A minibinder for an S-adenosylmethionine tRNA ribosyltransferase protein

A tryptophan on one of the target's helices offers a binder its broad, flat ring, in a site that also holds several arginines and a glycine-proline loop. The target is an S-adenosylmethionine tRNA ribosyltransferase protein from Helotiales, possibly just one domain of it, and the binder has 77 residues. All structures and binding effects described here come from computation, and none is measured.

Target sequence: MSGSADLQKTIEGHINHFLWKRVPPKTFCPSEVARALTTDDLEAAGLSSWRETMPIIRQSLSTMRDNGALDVLQKGVVLEGNLGVDLENVVGPIRVRRLATE

Starting binder sequence: NPEESEEALEDARDRADELLWYLAESPDKFVEALQEEYGVSADEARAFAERLQSLPDKEMFEWLVKLVMELEKRLAQ

Computed backbone of the complex, before any changes:
């Protein structure tokens, strides 16, 4: 399980990096996380393409949102309520942003 | 004010990232997005999707950014 668990940690690391780098109101797109992964990251997880990581990134974002670590937005509006497992109820592109709380 | 200003390039990259999200869901979603946003025919949009999927991952994003910039020029006409 080391390859898959390592990929999830790497993905979370990139998400946290973008959360830190993109000062509100700036957002980032999940595909930017996918494009930050290296060939070594993919090979260690048994994947051949960053496209295969999009479901994993979606899962990580869903979990982190549920834990209050970030906001998910669509068309400039923060999505509220239950969005389903791995954001299954969300159709179309999303943006991610650091919480504005302190 | 050049057509490829820094602001225009940043906007194209943002759009390209959104289109990659659609392509990752399915080629059909990518095709629908191009038709709705740029008025591209279904046949042309599908050809773009096939072209992108044939590229190495590192080249796919850059190609898509260039495509977006071209499609934006078509809309500005």
């Amino acid at each position: 399980m080391s390859g898959s668990a390592d990929l999830q940690k790497t993905i979370e690391g990139h998400i946290n990096h973008f959360l830190w780098k993109r000062v509100p109101p700036k957002t980032f797109c999940p595909s930017e996380v996918a494009r930050a992964l290296t060939t070594d990251d993919l090979e260690a997880a048994g994947l051949s393409s960053w496209r295969e990581t999009m479901p994993i990134i979606r899962q990580s974002l869903s979990t982190m949102r549920d834990n209050g670590a970030l906001d998910v937005l669509q068309k400039g509006v923060v999505l509220e309520g239950n969005l389903g497992v791995d954001l299954e109820n969300v159709v179309g592109p999303i943006r991610v942003r650091r919480l504005a709380t302190e | 004010n050049p057509e490829e200003s820094e602001e225009a390039l940043e906007d194209a990259r943002d759009r390209a990232d959104e289109l990659l999200w659609y392509l990752a869901e399915s080629p059909d979603k990518f095709v629908e997005a191009l038709q709705e946003e740029y008025g591209v025919s279904a046949d042309e949009a599908r050809a773009f999707a096939e072209r992108l999927q044939s590229l190495p991952d590192k080249e796919m994003f850059e190609w898509l950014v260039k495509l977006v910039m071209e499609l934006e020029k078509r809309l500005a006409q």

The tryptophan is the target's Trp50, and at the start it is met by Leu20 from the binder's first helix and by Asp57 and Met60 from its fourth. The binder's Trp21 and Tyr22 lie against the target's loop at Gly92 and Pro93, while its Asp17 and Glu18 form salt bridges with the target's Arg35 and Arg95, respectively. Each variant makes one swap in the best design so far and is compared with that design.

1. The predicted effect of Leu20 to Arg on binding is detrimental. Leucine, in the binder's first helix, rests against the target's Trp50, whereas the arginine variant finds no dependable binding arrangement. A long, positive side chain probably makes a poor substitute for this compact nonpolar contact, especially with the target's Arg35 nearby. The starting design stands.

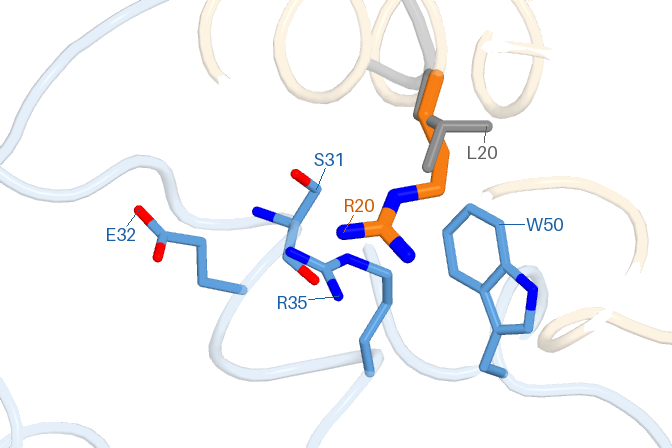
Leu20 to Arg, laid onto the earlier design's pose, with the old side chain gray, the new one orange and the target's Ser31, Glu32, Arg35 and Trp50 blue. Only one of the repeated predictions is pictured each time, with dashes for its possible hydrogen bonds; the text counts only contacts that most of the models share.

2. Computed binding verdict, Tyr22 to Phe in the binder: greatly improved. Both rings lie against the target's Gly92 and Pro93, and elsewhere the binder's Asp14 gains a salt bridge to the target's Arg95. The swap removes only a hydroxyl, which may leave a ring better suited to this nonpolar loop surface, though the contacts do not settle the cause. Phe22 is carried forward.

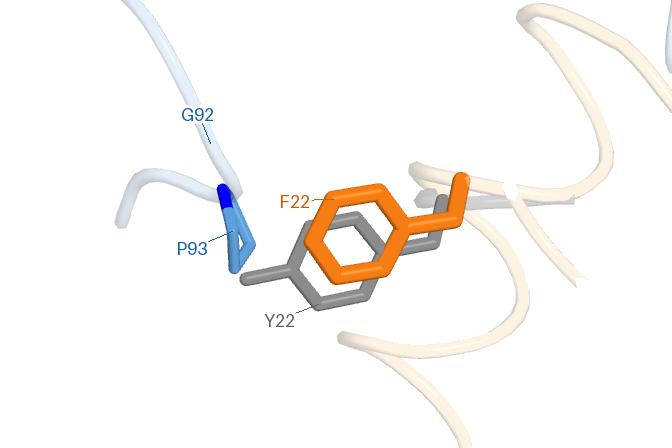
Tyr22 to Phe beside the target's Gly92 and Pro93.

3. Note on Ala24 to Asn: predicted binding goes down sharply. The alanine, late in the first helix, tucks against the target's Trp50 and Met54, and with asparagine the complex cannot be modelled reliably. There is probably little room between these nonpolar side chains for a larger group that needs hydrogen-bond partners. Ala24 stays.

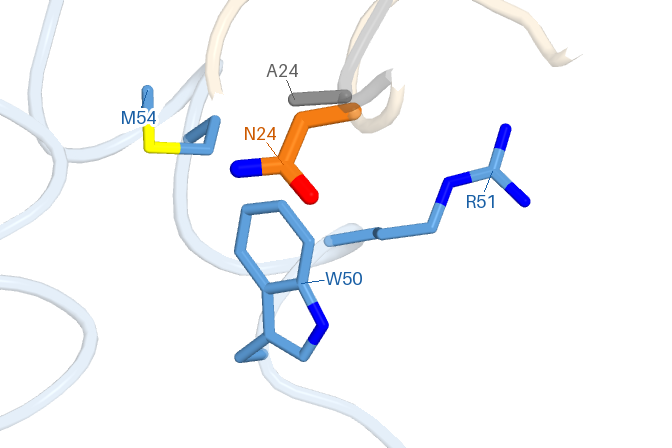
Ala24 to Asn, laid onto the earlier design's pose, with the target's Trp50, Arg51 and Met54.

4. The effect of Phe61 to Leu on modelled binding is strongly detrimental. Phenylalanine, in the binder's fourth helix, leans on the target's Arg35, but the leucine variant has no well-defined place on the target. An aromatic face can accommodate both the hydrocarbon stem and the positive tip of an arginine, and leucine may be unable to do the same. The swap is dropped.

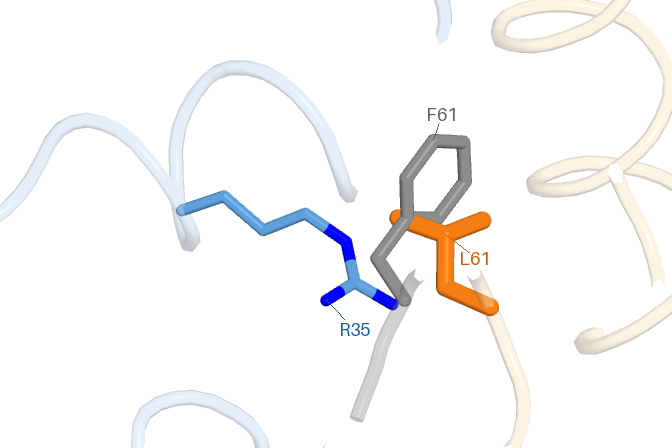
Phe61 to Leu next to the target's Arg35.

5. Predicted binding verdict, Glu18 to Arg in the binder: much worsened. In the best design so far, this first-helix glutamate touches the target's Pro93, close to its Arg95. With the charge reversed, no convincing complex emerges, plausibly because the two arginines repel each other. Glu18 remains.

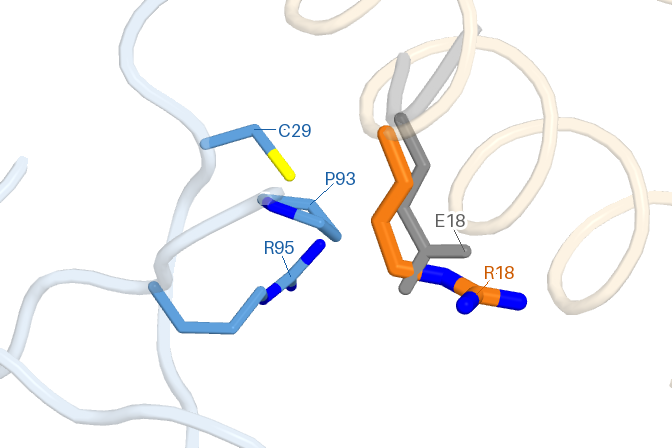
Glu18 to Arg among the target's Cys29, Pro93 and Arg95.

6. Note on Asp17 to Glu: computed binding goes down steeply. From the first helix, either acid touches the target's Cys29, hydrogen-bonds to Ser31 and forms a salt bridge with Arg35, while sitting near the like charge of Glu32. The unchanged contacts do not explain the loss. Perhaps the longer chain reaches the same partners only with strain. Asp17 is kept.

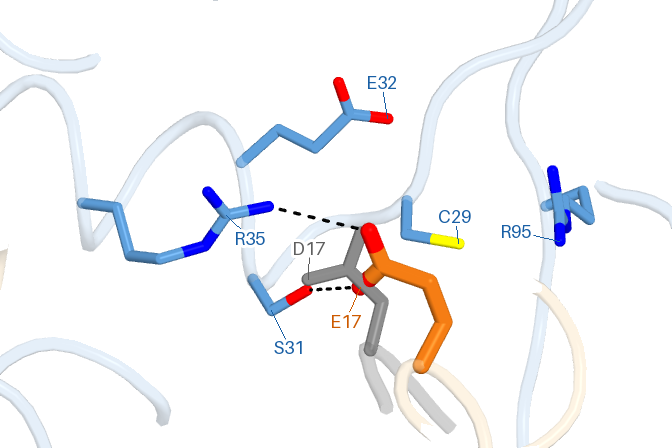
Asp17 to Glu with the target's Cys29, Ser31, Glu32, Arg35 and Arg95.

7. The expected effect of Leu20 to Tyr on binding is highly detrimental. Leucine now fits against both Ser31 and Trp50 of the target, and tyrosine leaves the binder's placement uncertain. Since the uncharged tyrosine fares poorly as well as arginine, the space may simply be too tight for a larger side chain. Leu20 stays.

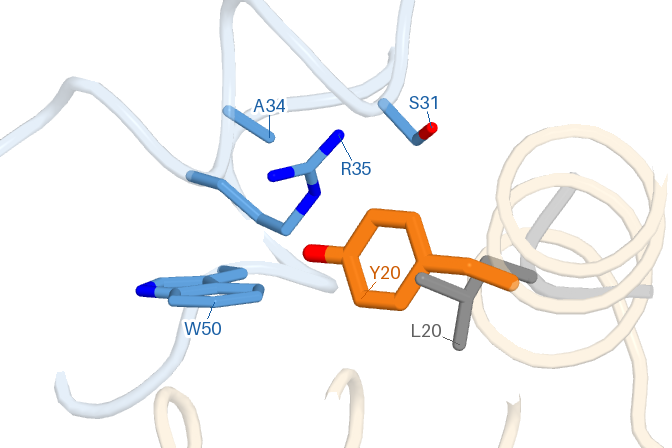
Leu20 to Tyr near the target's Ser31, Ala34, Arg35 and Trp50.

8. Modelled binding verdict, Phe61 to Val in the binder: markedly worsened. The ring that meets the target's Arg35 gives way to a short, branched side chain, and no trustworthy complex results. Together with the leucine variant, this suggests that nonpolar character alone is not enough, and that the ring's reach or flat face matters. Phe61 is retained.

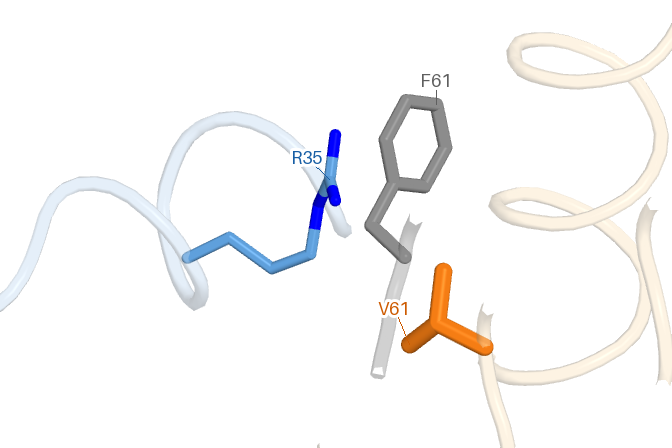
Phe61 to Val beside the target's Arg35.

9. Note on Asp17 to Gly: predicted binding goes down a long way. Glycine has no side chain to replace the aspartate's hydrogen bond to the target's Ser31 or its salt bridge to Arg35, and the variant settles into no clear binding position. Glycine also tends to loosen a helix, which may add to the cost. The swap is discarded.

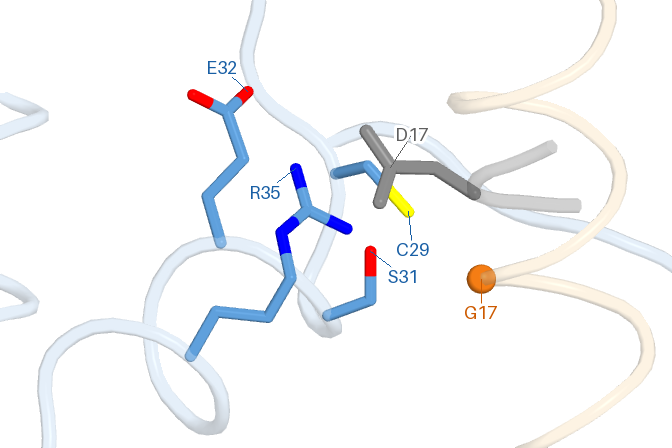
Asp17 to Gly with the target's Cys29, Ser31, Glu32 and Arg35.

10. The computed effect of Leu20 to Ile on binding is strongly detrimental. Leucine's fit against the target's Ser31 and Trp50 gives way to an uncertain complex, although isoleucine is just as large and just as nonpolar. It branches closer to the backbone, so the three swaps at this position point to a need for leucine's particular shape. Leu20 stays.

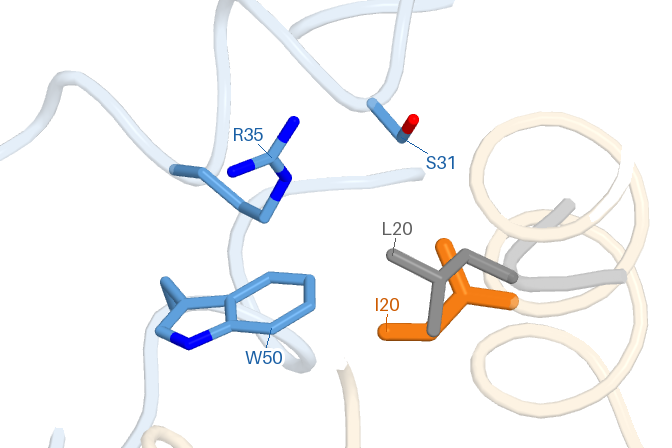
Leu20 to Ile near the target's Ser31, Arg35 and Trp50.

11. Predicted binding verdict, Asp57 to Glu in the binder: greatly worsened. This fourth-helix aspartate lies against the target's Trp50 and hydrogen-bonds to its backbone, while the glutamate variant cannot be placed with assurance. A backbone partner has little freedom to move, so an extra methylene may carry the acid past the spot where it can bond. Asp57 remains.

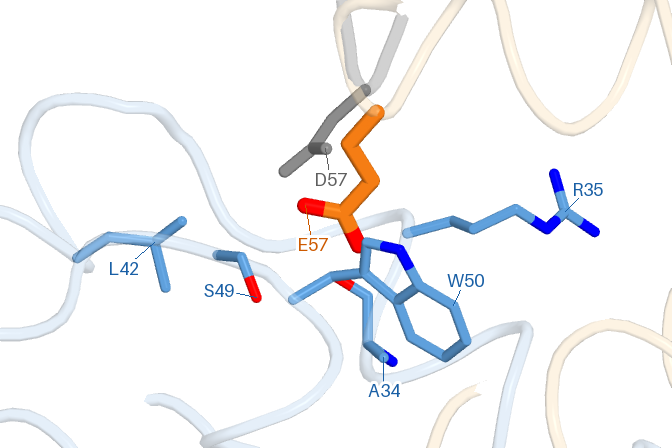
Asp57 to Glu, laid onto the earlier design's pose, with the target's Ala34, Arg35, Leu42, Ser49 and Trp50.

12. Note on Glu18 to Asp: modelled binding goes up substantially. Aspartate keeps the contact with the target's Pro93 and forms a salt bridge with Arg95, while the binder's Asp14 loses its own bridge to that arginine. The bridge thus changes hands, and the shorter acid may hold it in a better geometry, right beside the loop contact. Asp18 joins Phe22 in the best design so far.

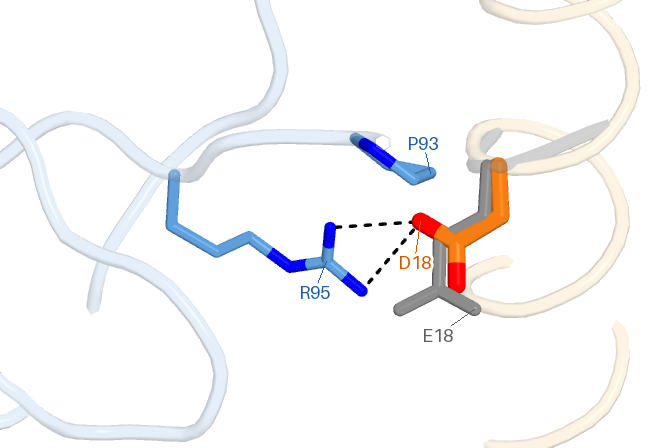
Glu18 to Asp beside the target's Pro93 and Arg95.

13. The predicted effect of Leu23 to Lys on binding is severely detrimental. This first-helix leucine rests on the target's Trp50, and a backbone hydrogen bond links it to Arg51. With lysine, no reliable binding arrangement is found. A positive charge is probably unwelcome on a nonpolar contact so close to an arginine. The swap is dropped.

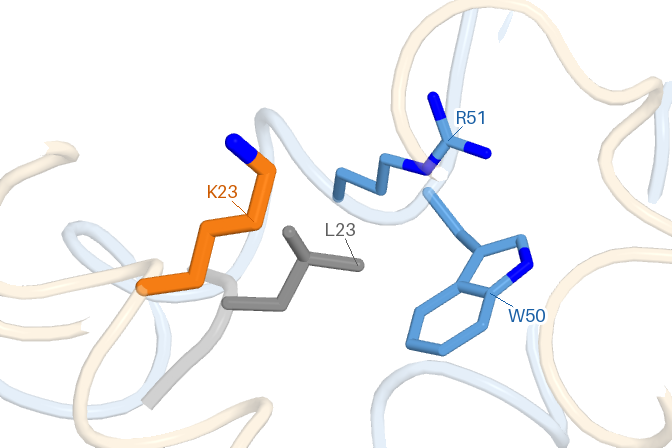
Leu23 to Lys against the target's Trp50 and Arg51.

14. Computed binding verdict, Trp21 to Ile in the binder: much worsened. From the first helix, tryptophan spans the target's Pro30, Arg58, Gly92, Pro93 and Ile94 and hydrogen-bonds to the backbone of Gly92, whereas isoleucine touches only Cys29. The binder's Leu23, Ala24 and Gln53 also lose their links to the target's Trp50, Met54 and Arg51, respectively, and a new backbone hydrogen bond between the binder's Asp14 and the target's Arg95 does not make up the difference. The large ring appears to seat the whole helix, and Trp21 stays.

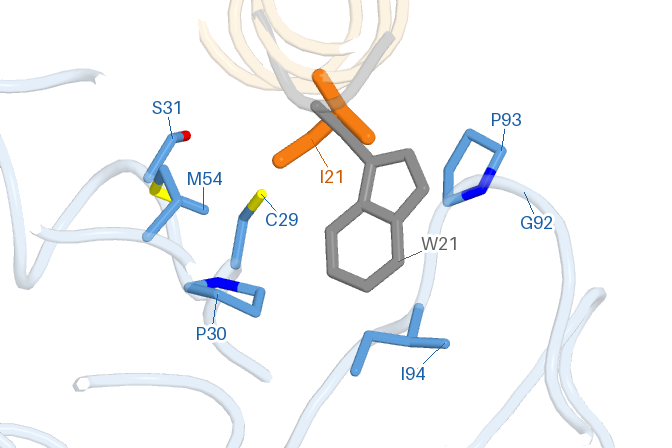
Trp21 to Ile among the target's Cys29, Pro30, Met54, Gly92, Pro93 and Ile94.

15. Note on Asp17 to Ser: expected binding goes down heavily. Serine can hydrogen-bond, but it cannot replace the aspartate's salt bridge to the target's Arg35, and the binder's position becomes doubtful. Taken with glutamate and glycine, the result suggests that the cluster around the target's Ser31 needs both a negative charge and a short reach. Asp17 is kept.

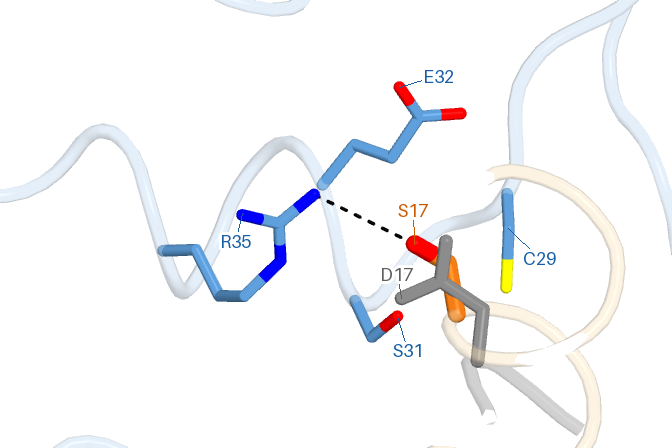
Asp17 to Ser with the target's Cys29, Ser31, Glu32 and Arg35.

16. The modelled effect of Leu23 to Met on binding is favorable. Methionine preserves the contact with the target's Trp50 and the backbone hydrogen bond to Arg51, and it also lies against that arginine. Like lysine it is long and flexible, but it carries no charge, which probably lets it cover both residues without repulsion. Met23 is carried forward with Asp18 and Phe22.

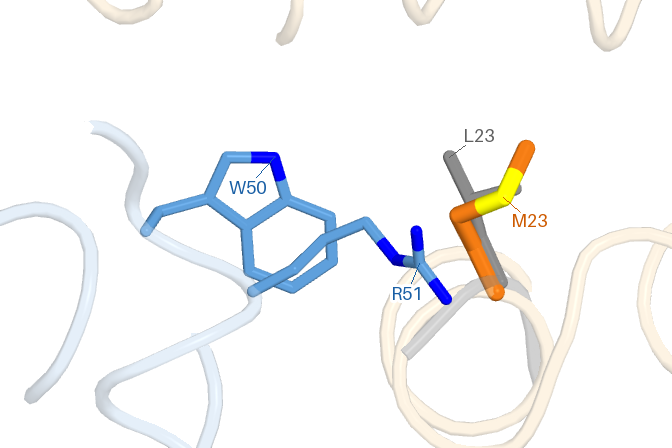
Leu23 to Met against the target's Trp50 and Arg51.

17. Predicted binding verdict, Asp18 to Lys in the binder: sharply worsened. Aspartate touches the target's Pro93 and pairs with Arg95, but the lysine variant yields no credible complex. As with arginine at this position, the likely cause is a positive charge facing another where an acid could pair with it. Asp18 remains.

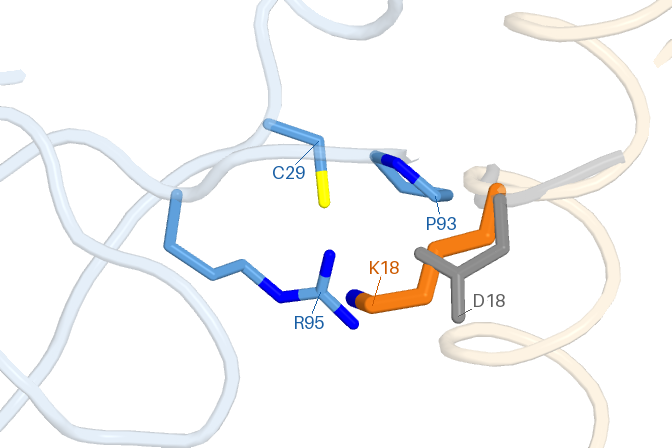
Asp18 to Lys, laid onto the earlier design's pose, with the target's Cys29, Pro93 and Arg95.

18. Note on Pro27 to Ala: computed binding stays about where it is. Either residue, in the binder's second helix, only grazes the target's Arg51. A position so far out on the rim probably has little to gain or lose from this swap. The best design so far keeps Pro27.

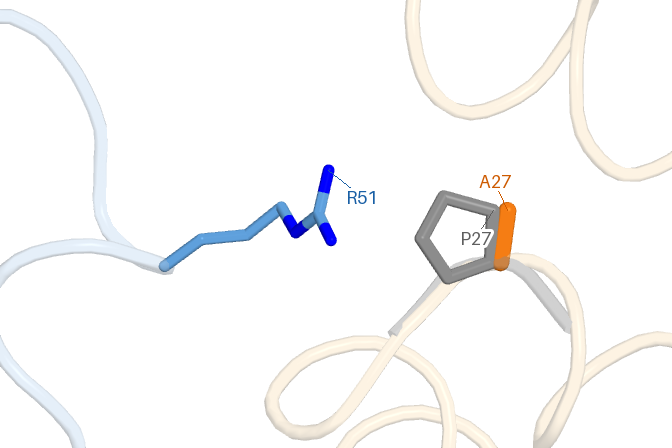
Pro27 to Ala near the target's Arg51.

19. The predicted effect of Phe22 to Leu on binding is strongly detrimental. Phenylalanine covers the target's Gly92 and Pro93, while leucine reaches only Pro93. The binder's Trp21 gains a contact with the target's Met54 but loses Gly92 and Pro93, and the binder's Met23 comes away from the target's Trp50. A flat ring seems to be needed to hold this stretch of helix against the loop, and Phe22 stays.

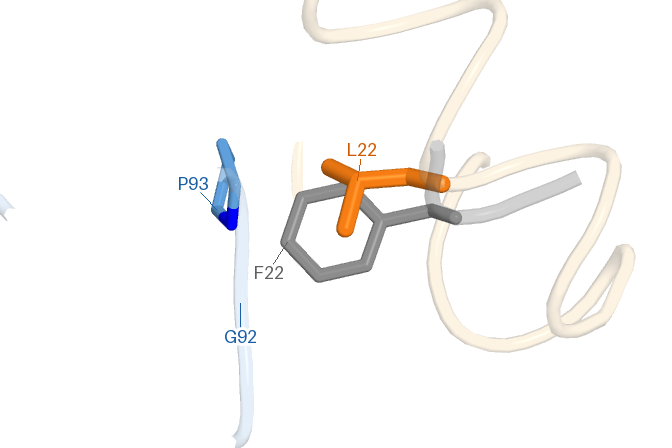
Phe22 to Leu beside the target's Gly92 and Pro93.

The best design overall is variant 16, which combines Glu18 to Asp, Tyr22 to Phe and Leu23 to Met. It is predicted to bind far better than the starting design, and its interface is modelled with confidence.

Final binder sequence: NPEESEEALEDARDRADDLLWFMAESPDKFVEALQEEYGVSADEARAFAERLQSLPDKEMFEWLVKLVMELEKRLAQ

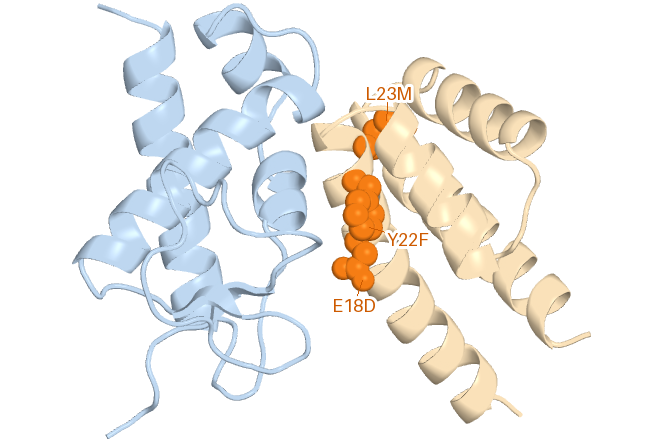
The whole final complex, with the target pale blue, the binder pale orange and the side chains that differ from the start as orange spheres.

For this target, the predictions favor a closely fitted nonpolar face on the binder's first helix. Against the target's Gly92 and Pro93, that means a large, hydrogen-bonding tryptophan at binder position 21 and an aromatic ring without a hydroxyl at 22. Around the target's Trp50, it means leucine at 20, a flexible, uncharged methionine at 23 and a small alanine at 24. From the fourth helix, a phenylalanine at 61 is favored against the target's Arg35.

The favored polar contacts come from short acids. The binder's Asp17 meets the target's Ser31 and Arg35, its Asp18 meets Arg95, and its Asp57 meets the backbone of Trp50, and at each position aspartate is predicted to do much better than glutamate. The binder's Met60, against the target's Arg35 and Trp50, and its Glu25, paired with Arg58, also contribute contacts but are untested, while position 27 tolerates alanine. The predictions argue against positive charge at binder positions 18, 20 and 23, extra bulk or altered branching at 20, a larger polar residue at 24, loss of the acid at 17, and aliphatic replacements for the rings at 21, 22 and 61.